Design notes: a nanobody against Ralstonia aldehyde dehydrogenase

The most distinctive residue of this site is the target's only cysteine, which lies on a strand among polar and charged neighbours. The target is an aldehyde dehydrogenase from Ralstonia, and the sequence shown may be one domain of it. The binder is a nanobody (VHH) that reaches the site with all three CDR loops. Structures and outcomes here are all computed, not measured, so whether any of these designs really binds is unknown.

Target sequence: MKILLLDPPLIAPKVVWLASIGQVRLGAHLHGEWCIGVGERNTVLSKPEDMMPLLPLLEMDRVRFYGHLYKVAQDRAELAGIVQSFPEALLLRVSFESSVSDYWPMKAIDWIKAAGKVTPDVRGSLSTMLNKSWVPQRLRQRVEMLVKNSE
Starting binder sequence: DVQLVESGGGLVQPGGSLRLSCAASGRTFSTYIMGWFRQAPGKAREFVVAIYRSGGTKDAVSLEGRFTISRDNAKNTVYLQINSLRPEDTAVYYCASSREFDDDGAIEPEYVDYWGQGTLVTVSS

The predicted pose of the binder on its target:
């Protein structure tokens, strides 16, 4: 399922919807919370499992995604601070913690490389993933290079 | 498992003020939206106010800004300040936690994951 950047964003009373993946919307609550919406029901993004519907975002170029967020924030001053609080670490963690193949982990590694750093909690999720028996050698090598280059 | 314990209810005169507290256990403040509901005798439980993890708030429009929610993350405690109390504010007040909200930013009762036991506020002349 393909992610769509909403330009212009969809404006609801308290949420600015910025992207969609099928019936799932990604948005920013005007008081600083990131959330997803399905139908009339919105959920705060506060733990890795919440990010599962957003895994397809990793197929998009990180620079393009953040460029969209910054463009929207230029037009809406109330979003200026919230763009910096997108819960990227939760997205990366769920890709490493919940995967049973290398597809999402490989995409997540590309996002980490574009960001130029590995946060401590993401590093923990990478280490836990490497203990799993399904992990192919090419993924182990990518993680090892990523960790070495970020020291 | 989350536990929510309210305190601060009691008898007050009209025009008075009261501060309710809700002590939360577990990882409530890192994960949940916190809120207050109330249930007057013979009425349905109704949304009063919510506070998001970020500190943003949503209150019920009918309460005319007399109800203010705040949080103290160091103490894992949420407060409800009620000003200009009226007899119709007489109710059991419930602390609640939820991960979900409607498009207006309010919490529906069916979204609530954990309820407190309630604390009675009586406003009587």
């Amino acid at each position: 399922m393909k992610i769509l950047l909403l330009d212009p964003p969809l404006i609801a009373p308290k949420v600015v919807w910025l992207a969609s993946i099928g019936q799932v919307r990604l948005g920013a609550h005007l008081h600083g919370e990131w959330c997803i919406g399905v139908g009339e029901r919105n959920t705060v993004l506060s733990k890795p499992e919440d990010m599962m519907p957003l895994l397809p975002l990793l197929e998009m170029d990180r620079v393009r995604f953040y460029g969209h967020l910054y463009k929207v924030a230029q037009d809406r001053a109330e979003l200026a601070g919230i763009v910096q609080s997108f819960p990227e670490a939760l997205l990366l963690r769920v890709s490493f913690e919940s995967s049973v193949s290398d597809y999402w982990p490989m995409k997540a590694i590309d996002w980490i490389k574009a960001a130029g750093k590995v946060t401590p909690d993401v590093r923990g999720s990478l280490s836990t993933m490497l203990n799993k028996s399904w992990v192919p050698q090419r993924l182990r090598q990518r993680v090892e290079m990523l960790v070495k280059n970020s020291e | 498992d989350v536990q929510l314990v309210e305190s601060g209810g009691g008898l007050v005169q009209p025009g008075g003020s009261l501060r309710l507290s809700c002590a939360a256990s577990g990882r409530t403040f890192s994960t949940y939206i916190m809120g207050w509901f109330r249930q007057a005798p013979g009425k349905a439980r109704e949304f009063v106010v919510a506070i998001y993890r970020s500190g943003g708030t949503k209150d019920a429009v009918s309460l005319e800004g007399r109800f203010t929610i705040s949080r103290d993350n160091a103490k894992n405690t949420v407060y409800l300040q009620i000003n200009s109390l009226r007899p119709e504010d007489t109710a059991v007040y419930y602390c609640a936690s939820s991960r979900e909200f409607d498009d207006d930013g309010a919490i529906e009762p069916e979204y609530v994951d954990y309820w407190g036991q309630g604390t009675l506020v009586t406003v009587s002349s």

The cysteine is Cys35 of the target. Around it are the strand residues His29, Glu33, Arg41, Asn42, Thr43 and Val44, the loop residues Ala12, Pro13, Lys14, Glu40, Ser46 and Lys47, and the helix residue Asp50. In the starting design, binder Phe101 in CDR3 covers His29, Cys35, Asn42 and Val44 and pairs backbone to backbone with Asn42. Binder Arg99 forms a salt bridge with Asp50, Glu100 forms one with Arg41, and in CDR2 Arg53 forms one with Glu33. Each variant below is compared with the working design, meaning the best one so far.

1. The first variant combines T31V in CDR1 with K58E in CDR2. It ranks far higher than the starting design, and both substitutions are carried forward. Thr31 offers a backbone hydrogen bond to target Ser46; Val31 keeps it and adds contact with Lys47. Lys58 has no lasting contact, whereas Glu58 lies against Lys14 and forms a salt bridge with it. Opposite charges probably help at position 58, but the two substitutions are not tested apart.

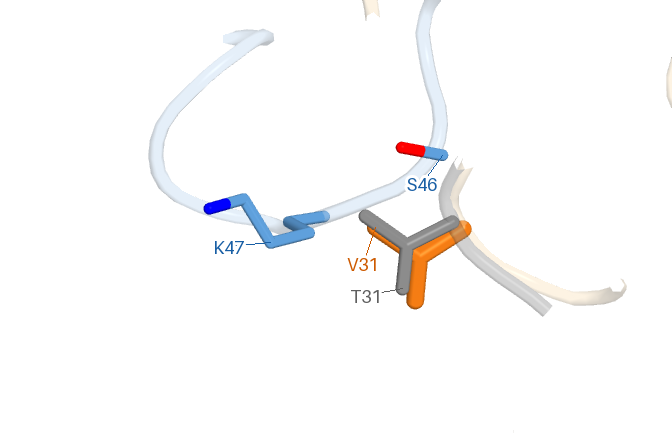
Close-up of T31V near target Ser46 and Lys47, with the old side chain in gray, the new one in orange and the target's residues in blue. In every panel, a dashed line is a polar contact in that particular model; some don't hold up in repeat predictions, and the text doesn't count them.

2. Next comes R53K in CDR2, on its own. Predicted binding is essentially unchanged, and the working design keeps Arg53. Arginine forms a salt bridge with target Glu33, touches Ser46 and hydrogen-bonds to the backbone of Leu45. Lysine does all of this and adds a hydrogen bond to Ser46. Both side chains are long and positively charged, which likely explains why they are interchangeable here.

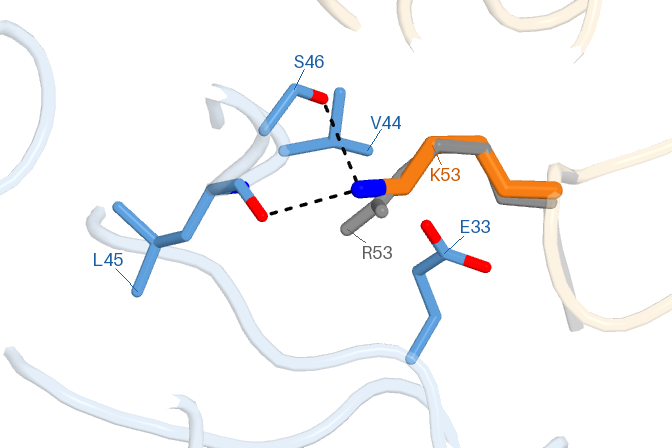
R53K, shown with target Glu33, Val44, Leu45 and Ser46.

3. This variant carries two CDR3 substitutions, D104Y and Y111W. Predicted binding is stronger, and both join the working design. Asp104 only grazes target Lys14, while Tyr104 rests against Pro13, a contact that suits an aromatic ring. Trp111 covers Arg41 just as Tyr111 does. Nearby, binder Asp103 leaves the like-charged Glu40 for Ala12 and a backbone pairing with Lys14. The new proline contact may contribute, though the pair cannot be separated.

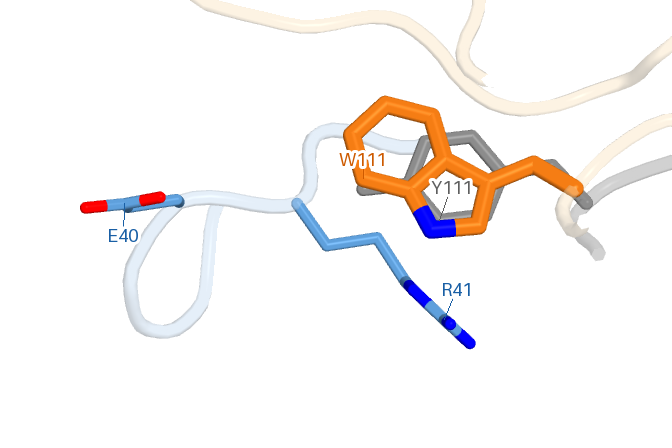
Y111W beside target Glu40 and Arg41.

4. S30R in CDR1 is tried with S54D in CDR2. The variant ranks lower, so Ser30 and Ser54 stay. Position 30 has only marginal contact with target Ser46 before and after. Ser54 hydrogen-bonds to the backbone of His31, and its own backbone bonds to Glu33. Asp54 bonds instead to the backbone of Gly32 and Glu33, which brings its negative charge close to that of Glu33. This repulsion is a plausible cost, and the neighbouring Arg53 also loses its backbone hydrogen bond to Glu33.

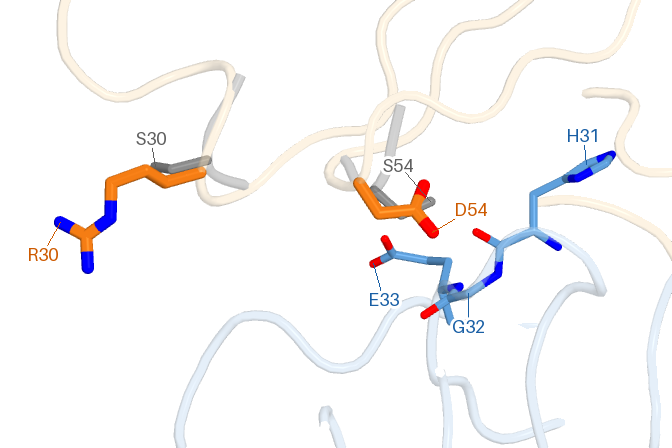
S54D and S30R, with target His31, Gly32 and Glu33.

5. Y52F in CDR2 is a single substitution that removes one hydroxyl group. The predicted effect is positive, and Phe52 enters the working design. Tyr52 lies against target His29 and Glu33, and Phe52 does exactly the same. The hydroxyl has no hydrogen bond to the target in the model, so the gain may come from no longer burying an unsatisfied polar group.

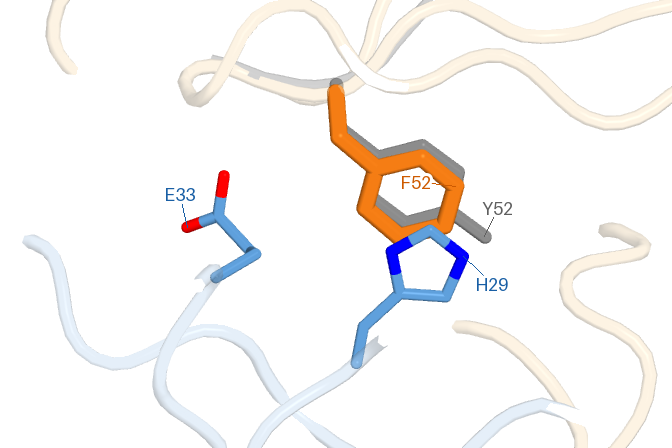
Y52F against target His29 and Glu33.

6. Two CDR3 substitutions, R99H and F101N, are made together. The variant ranks far lower, and the model no longer places it reliably on the site, so the working design is unchanged. Arg99 forms a salt bridge with target Asp50 and lies along Thr43 and Val44; Phe101 covers His29, Cys35, Asn42 and Val44. No new contacts can be trusted for His99 or Asn101. A small polar asparagine is likely a poor stand-in for a large hydrophobic ring, but the share of each change is unknown.

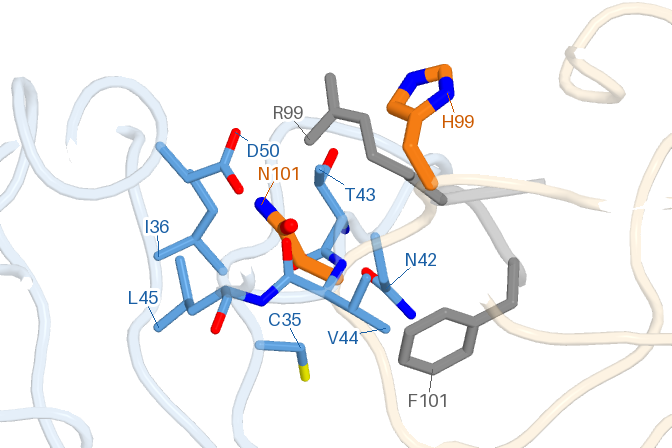
F101N and R99H, laid onto the earlier design's pose, near target Cys35, Ile36, Asn42, Thr43, Val44, Leu45 and Asp50.

7. F101L and Y104D, both in CDR3, make up this variant. Predicted binding is weaker, and Phe101 and Tyr104 are retained. Leu101 still touches target His29 and Asn42 and keeps the backbone pairing with Asn42, but it loses Cys35 and Val44. Asp104 stays against Pro13. Binder Arg99 also loses its contact with Thr43 and Val44. Leucine's smaller, non-aromatic side chain probably fills the site less well, although Y104D may share the blame.

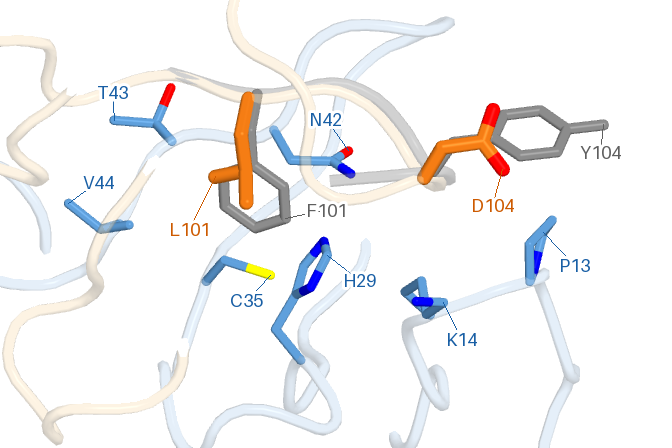
F101L and Y104D, with target Pro13, Lys14, His29, Cys35, Asn42, Thr43 and Val44.

8. Here F101W is paired with D103N, again in CDR3. The predicted effect is negative, and neither substitution is kept. Trp101 holds on to target Cys35, Asn42 and Val44 and gains Thr43, but gives up His29. Asn103 keeps the hydrogen bond to Asn42 and the backbone pairing with Lys14, yet loses contact with Ala12. Tryptophan may simply be too large for the space phenylalanine occupies; the contribution of D103N stays open.

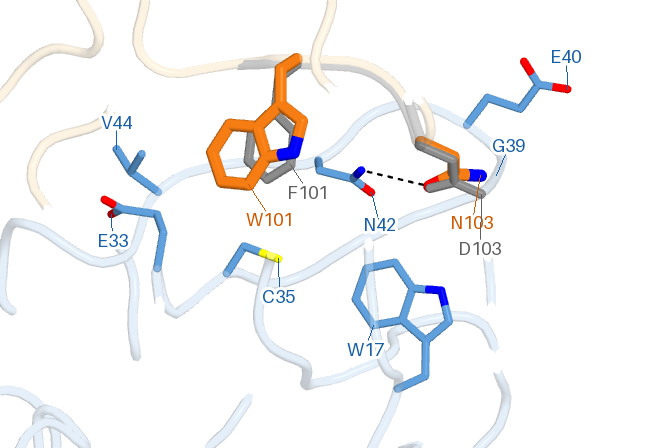
F101W and D103N, with target Trp17, Glu33, Cys35, Gly39, Glu40, Asn42 and Val44.

9. E58Y in CDR2 is combined with F101L in CDR3. This variant ranks lower, leaving Glu58 and Phe101 in place. Glu58 has a salt bridge with target Lys14 and a hydrogen bond to His29; Tyr58 loses both and leans on His31 instead. Leu101 again misses Cys35 and Val44. Losing the negative charge opposite Lys14 is a likely cost, but F101L is also present in a weaker variant above, so the two effects remain mixed.

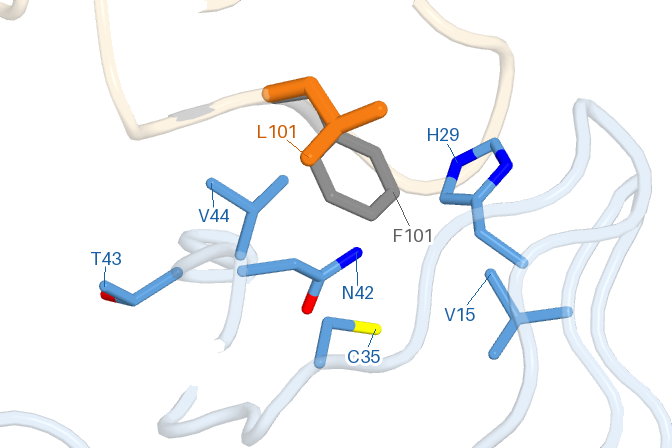
F101L, with target Val15, His29, Cys35, Asn42, Thr43 and Val44.

10. F52P changes one CDR2 residue. Predicted binding is weaker, and Phe52 remains. Phe52 lies against target His29 and Glu33; Pro52 keeps His29 but trades Glu33 for His31. The backbone hydrogen bonds from Val31 to Ser46 and from Ser54 to Glu33 disappear, as does Glu58's packing against Lys14. Proline has no aromatic ring to offer, which may account for part of the loss.

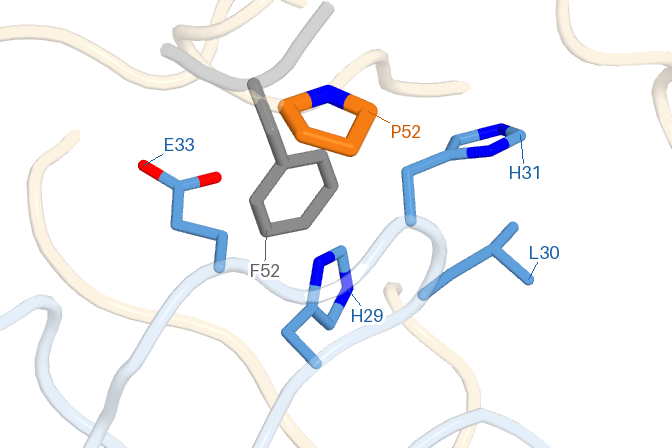
F52P near target His29, Leu30, His31 and Glu33.

11. This variant joins Y32R in CDR1 to D102S in CDR3. It ranks lower, so both original residues stay. Neither Tyr32 nor Arg32 has a lasting contact with the target, and position 102 only skims Glu40 and Asn42 with either side chain. Binder Arg99 even gains hydrogen bonds to Ser46 and to the backbone of Val44, while losing contact with Thr43. The contacts do not explain the result.

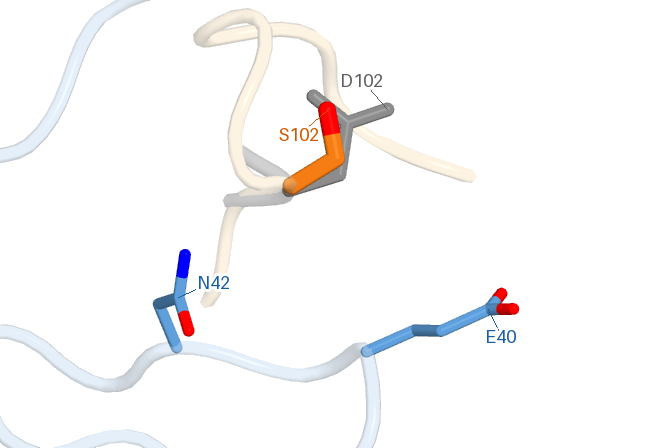
D102S beside target Glu40 and Asn42.

12. F101V and D103S are introduced together in CDR3. The predicted effect is strongly negative, and the working design stands. Val101 keeps its backbone bonding with target Asn42 but loses all the side-chain packing of Phe101. Ser103 retains the hydrogen bond to Asn42 and the backbone pairing with Lys14, but not the contact with Ala12. Glu58 also lets go of His29. Valine is probably too small to replace the ring, though D103S may add to the drop.

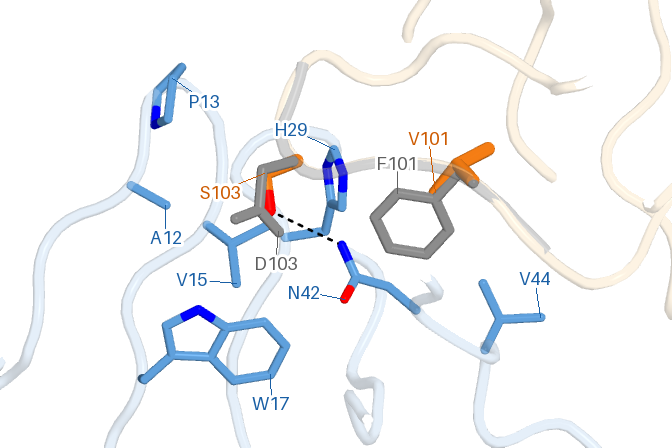
F101V and D103S, with target Ala12, Pro13, Val15, Trp17, His29, Asn42 and Val44.

13. F52T in CDR2 and Y104M in CDR3 form the next pair. Predicted binding is much weaker, and Phe52 and Tyr104 are kept. Thr52 still touches target Glu33 but no longer reaches His29, while Met104 stays against Pro13 as Tyr104 does. The small, partly polar threonine likely gives up useful hydrophobic surface, but Y104M cannot be cleared of a part in the loss.

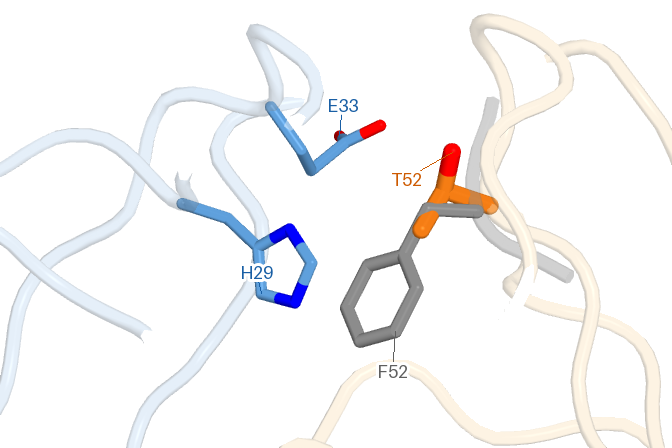
F52T, with target His29 and Glu33.

14. R53K returns, this time with D103L in CDR3. The variant ranks lower, and neither change is adopted. Lys53 now only rests against target Glu33, without the salt bridge. Leu103 keeps Ala12 and the backbone pairing with Lys14 but loses the hydrogen bond to Asn42, which a hydrocarbon side chain cannot make. Since R53K alone is neutral in an earlier background, D103L is the likelier source of the loss, though a combined effect is possible.

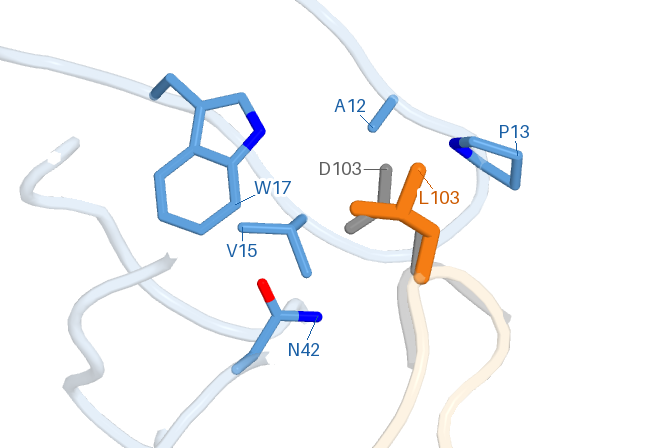
D103L, with target Ala12, Pro13, Val15, Trp17 and Asn42.

15. S54T in CDR2 is tested alongside R99T in CDR3. The predicted effect is negative, and Ser54 and Arg99 remain. Thr54 keeps contact with target Glu33 but loses the backbone hydrogen bond to it. Thr99 keeps the backbone pairing with Val44 but gives up the salt bridge with Asp50 and the contact with Thr43. Moving a positive charge away from Lys47 does not make up the difference. The missing charge opposite Asp50 is a reasonable suspect, but not an isolated one.

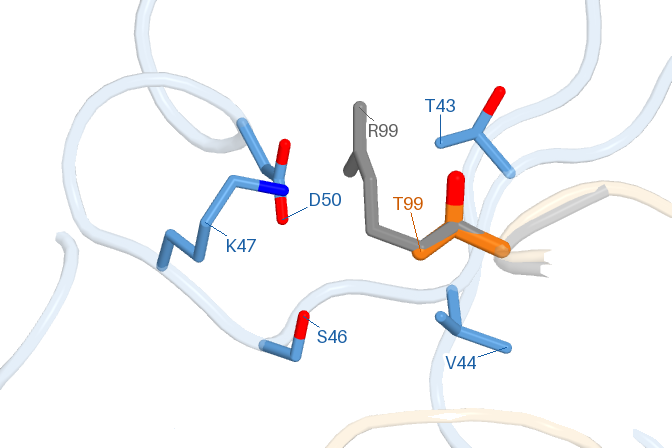
R99T, with target Thr43, Val44, Ser46, Lys47 and Asp50.

16. Neighbouring CDR3 residues change in D102Q plus D103W. Predicted binding is weaker, and both aspartates stay. Gln102 grazes target Glu40 and Asn42 much as Asp102 does. Trp103 shifts to Pro13 and Glu40 and pairs with the Glu40 backbone, losing Ala12, Lys14 and the hydrogen bond to Asn42. Tyr104 is also displaced from Pro13. The bulk of tryptophan probably disturbs this stretch of the loop.

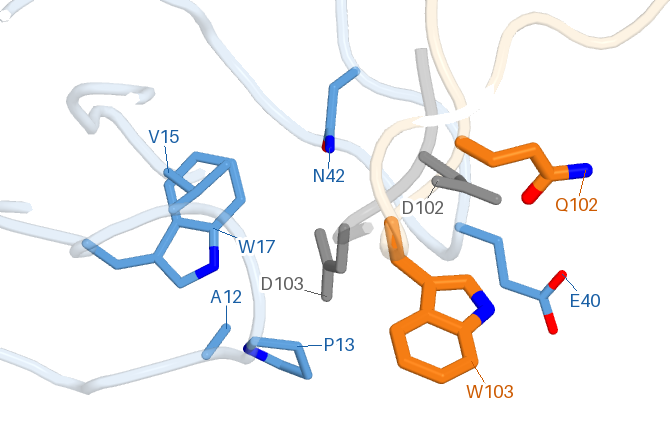
D103W and D102Q, with target Ala12, Pro13, Val15, Trp17, Glu40 and Asn42.

17. D103G stands alone, so its effect can be read directly. The variant ranks lower, and Asp103 is retained. Gly103 keeps the backbone pairing with target Lys14 but loses both the contact with Ala12 and the hydrogen bond to Asn42. Glycine has no side chain to make either, which is the probable reason for the loss.

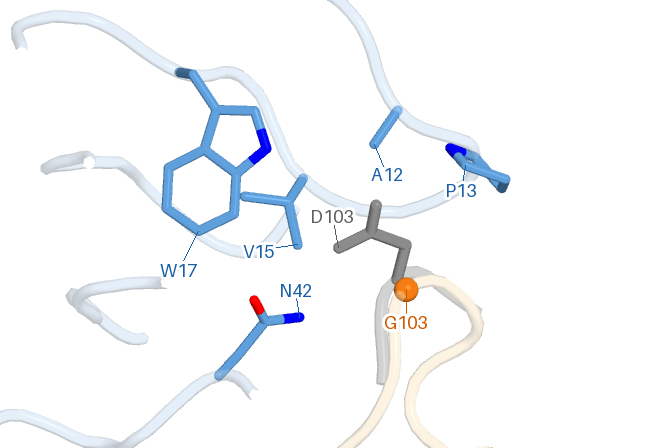
D103G, with target Ala12, Pro13, Val15, Trp17 and Asn42.

18. F101Y and Y104F move a hydroxyl group onto one CDR3 ring and off another. Predicted binding is weaker, and neither substitution is taken up. Tyr101 touches the same target residues as Phe101, namely His29, Cys35, Asn42 and Val44, and Phe104 still rests against Pro13. Some hydrogen bonds are even gained elsewhere, including one from Glu58 to His31. The contacts do not account for the drop, and the two changes cannot be told apart.

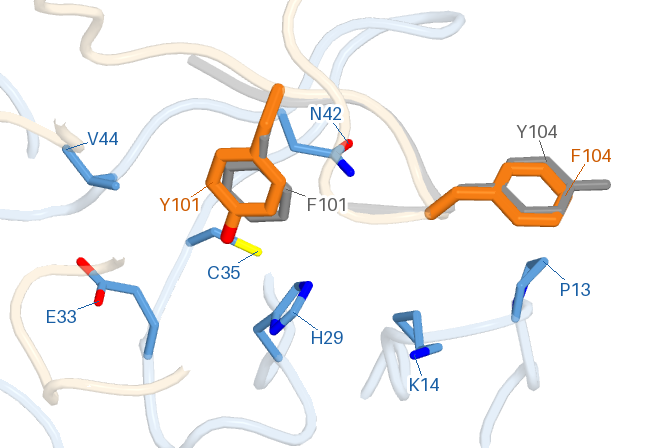
F101Y and Y104F, with target Pro13, Lys14, His29, Glu33, Cys35, Asn42 and Val44.

The overall best is the working design reached with Y52F. It carries T31V, K58E, D104Y, Y111W and Y52F, and it ranks far higher than the starting design.

Final binder sequence: DVQLVESGGGLVQPGGSLRLSCAASGRTFSVYIMGWFRQAPGKAREFVVAIFRSGGTEDAVSLEGRFTISRDNAKNTVYLQINSLRPEDTAVYYCASSREFDDYGAIEPEWVDYWGQGTLVTVSS

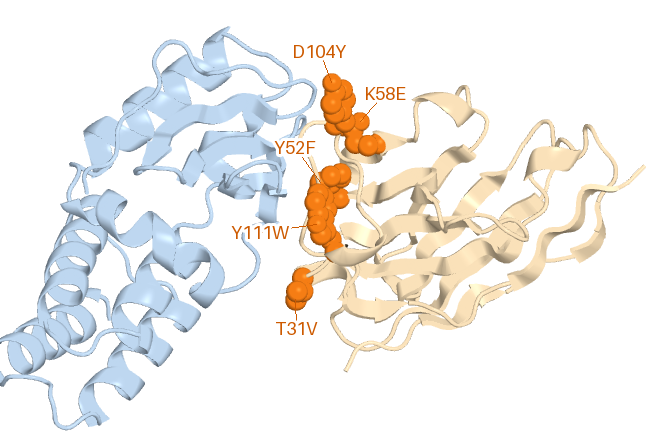
The whole final complex, with the target in pale blue, the binder in pale orange and the side chains that differ from the start as orange spheres.

What this target wants from a binder, as far as the predictions go, is an aromatic centre framed by well-placed charges. At position 101 they favor phenylalanine over His29, Cys35, Asn42 and Val44. Leucine, valine, asparagine, tryptophan and tyrosine all appear in weaker variants, though always with a second substitution. At position 52 they favor phenylalanine against His29 and Glu33: it improves on tyrosine, and proline alone is worse. Threonine there belongs to a much weaker pair.

Charge should answer charge. Glutamate at 58 suits Lys14, a positive side chain at 53 suits Glu33, and arginine at 99 suits Asp50. The evidence for 58 and 99 comes only from paired changes. Glu100, which faces Arg41, is never varied. An aspartate at 54, close to Glu33, is best avoided.

Position 103 favors aspartate, which reaches both Ala12 and Asn42. Removing its side chain is unfavorable by itself, and asparagine, serine, leucine and tryptophan all occur in weaker pairs. Tyrosine at 104 against Pro13 and tryptophan at 111 against Arg41 arrive together in a better variant, so their separate worth is unsettled, as is that of valine at 31. Finally, similar contacts do not guarantee a similar rank: the changes at 32 and 102, and the hydroxyl swap between 101 and 104, are predicted to cost binding for reasons the contacts do not show.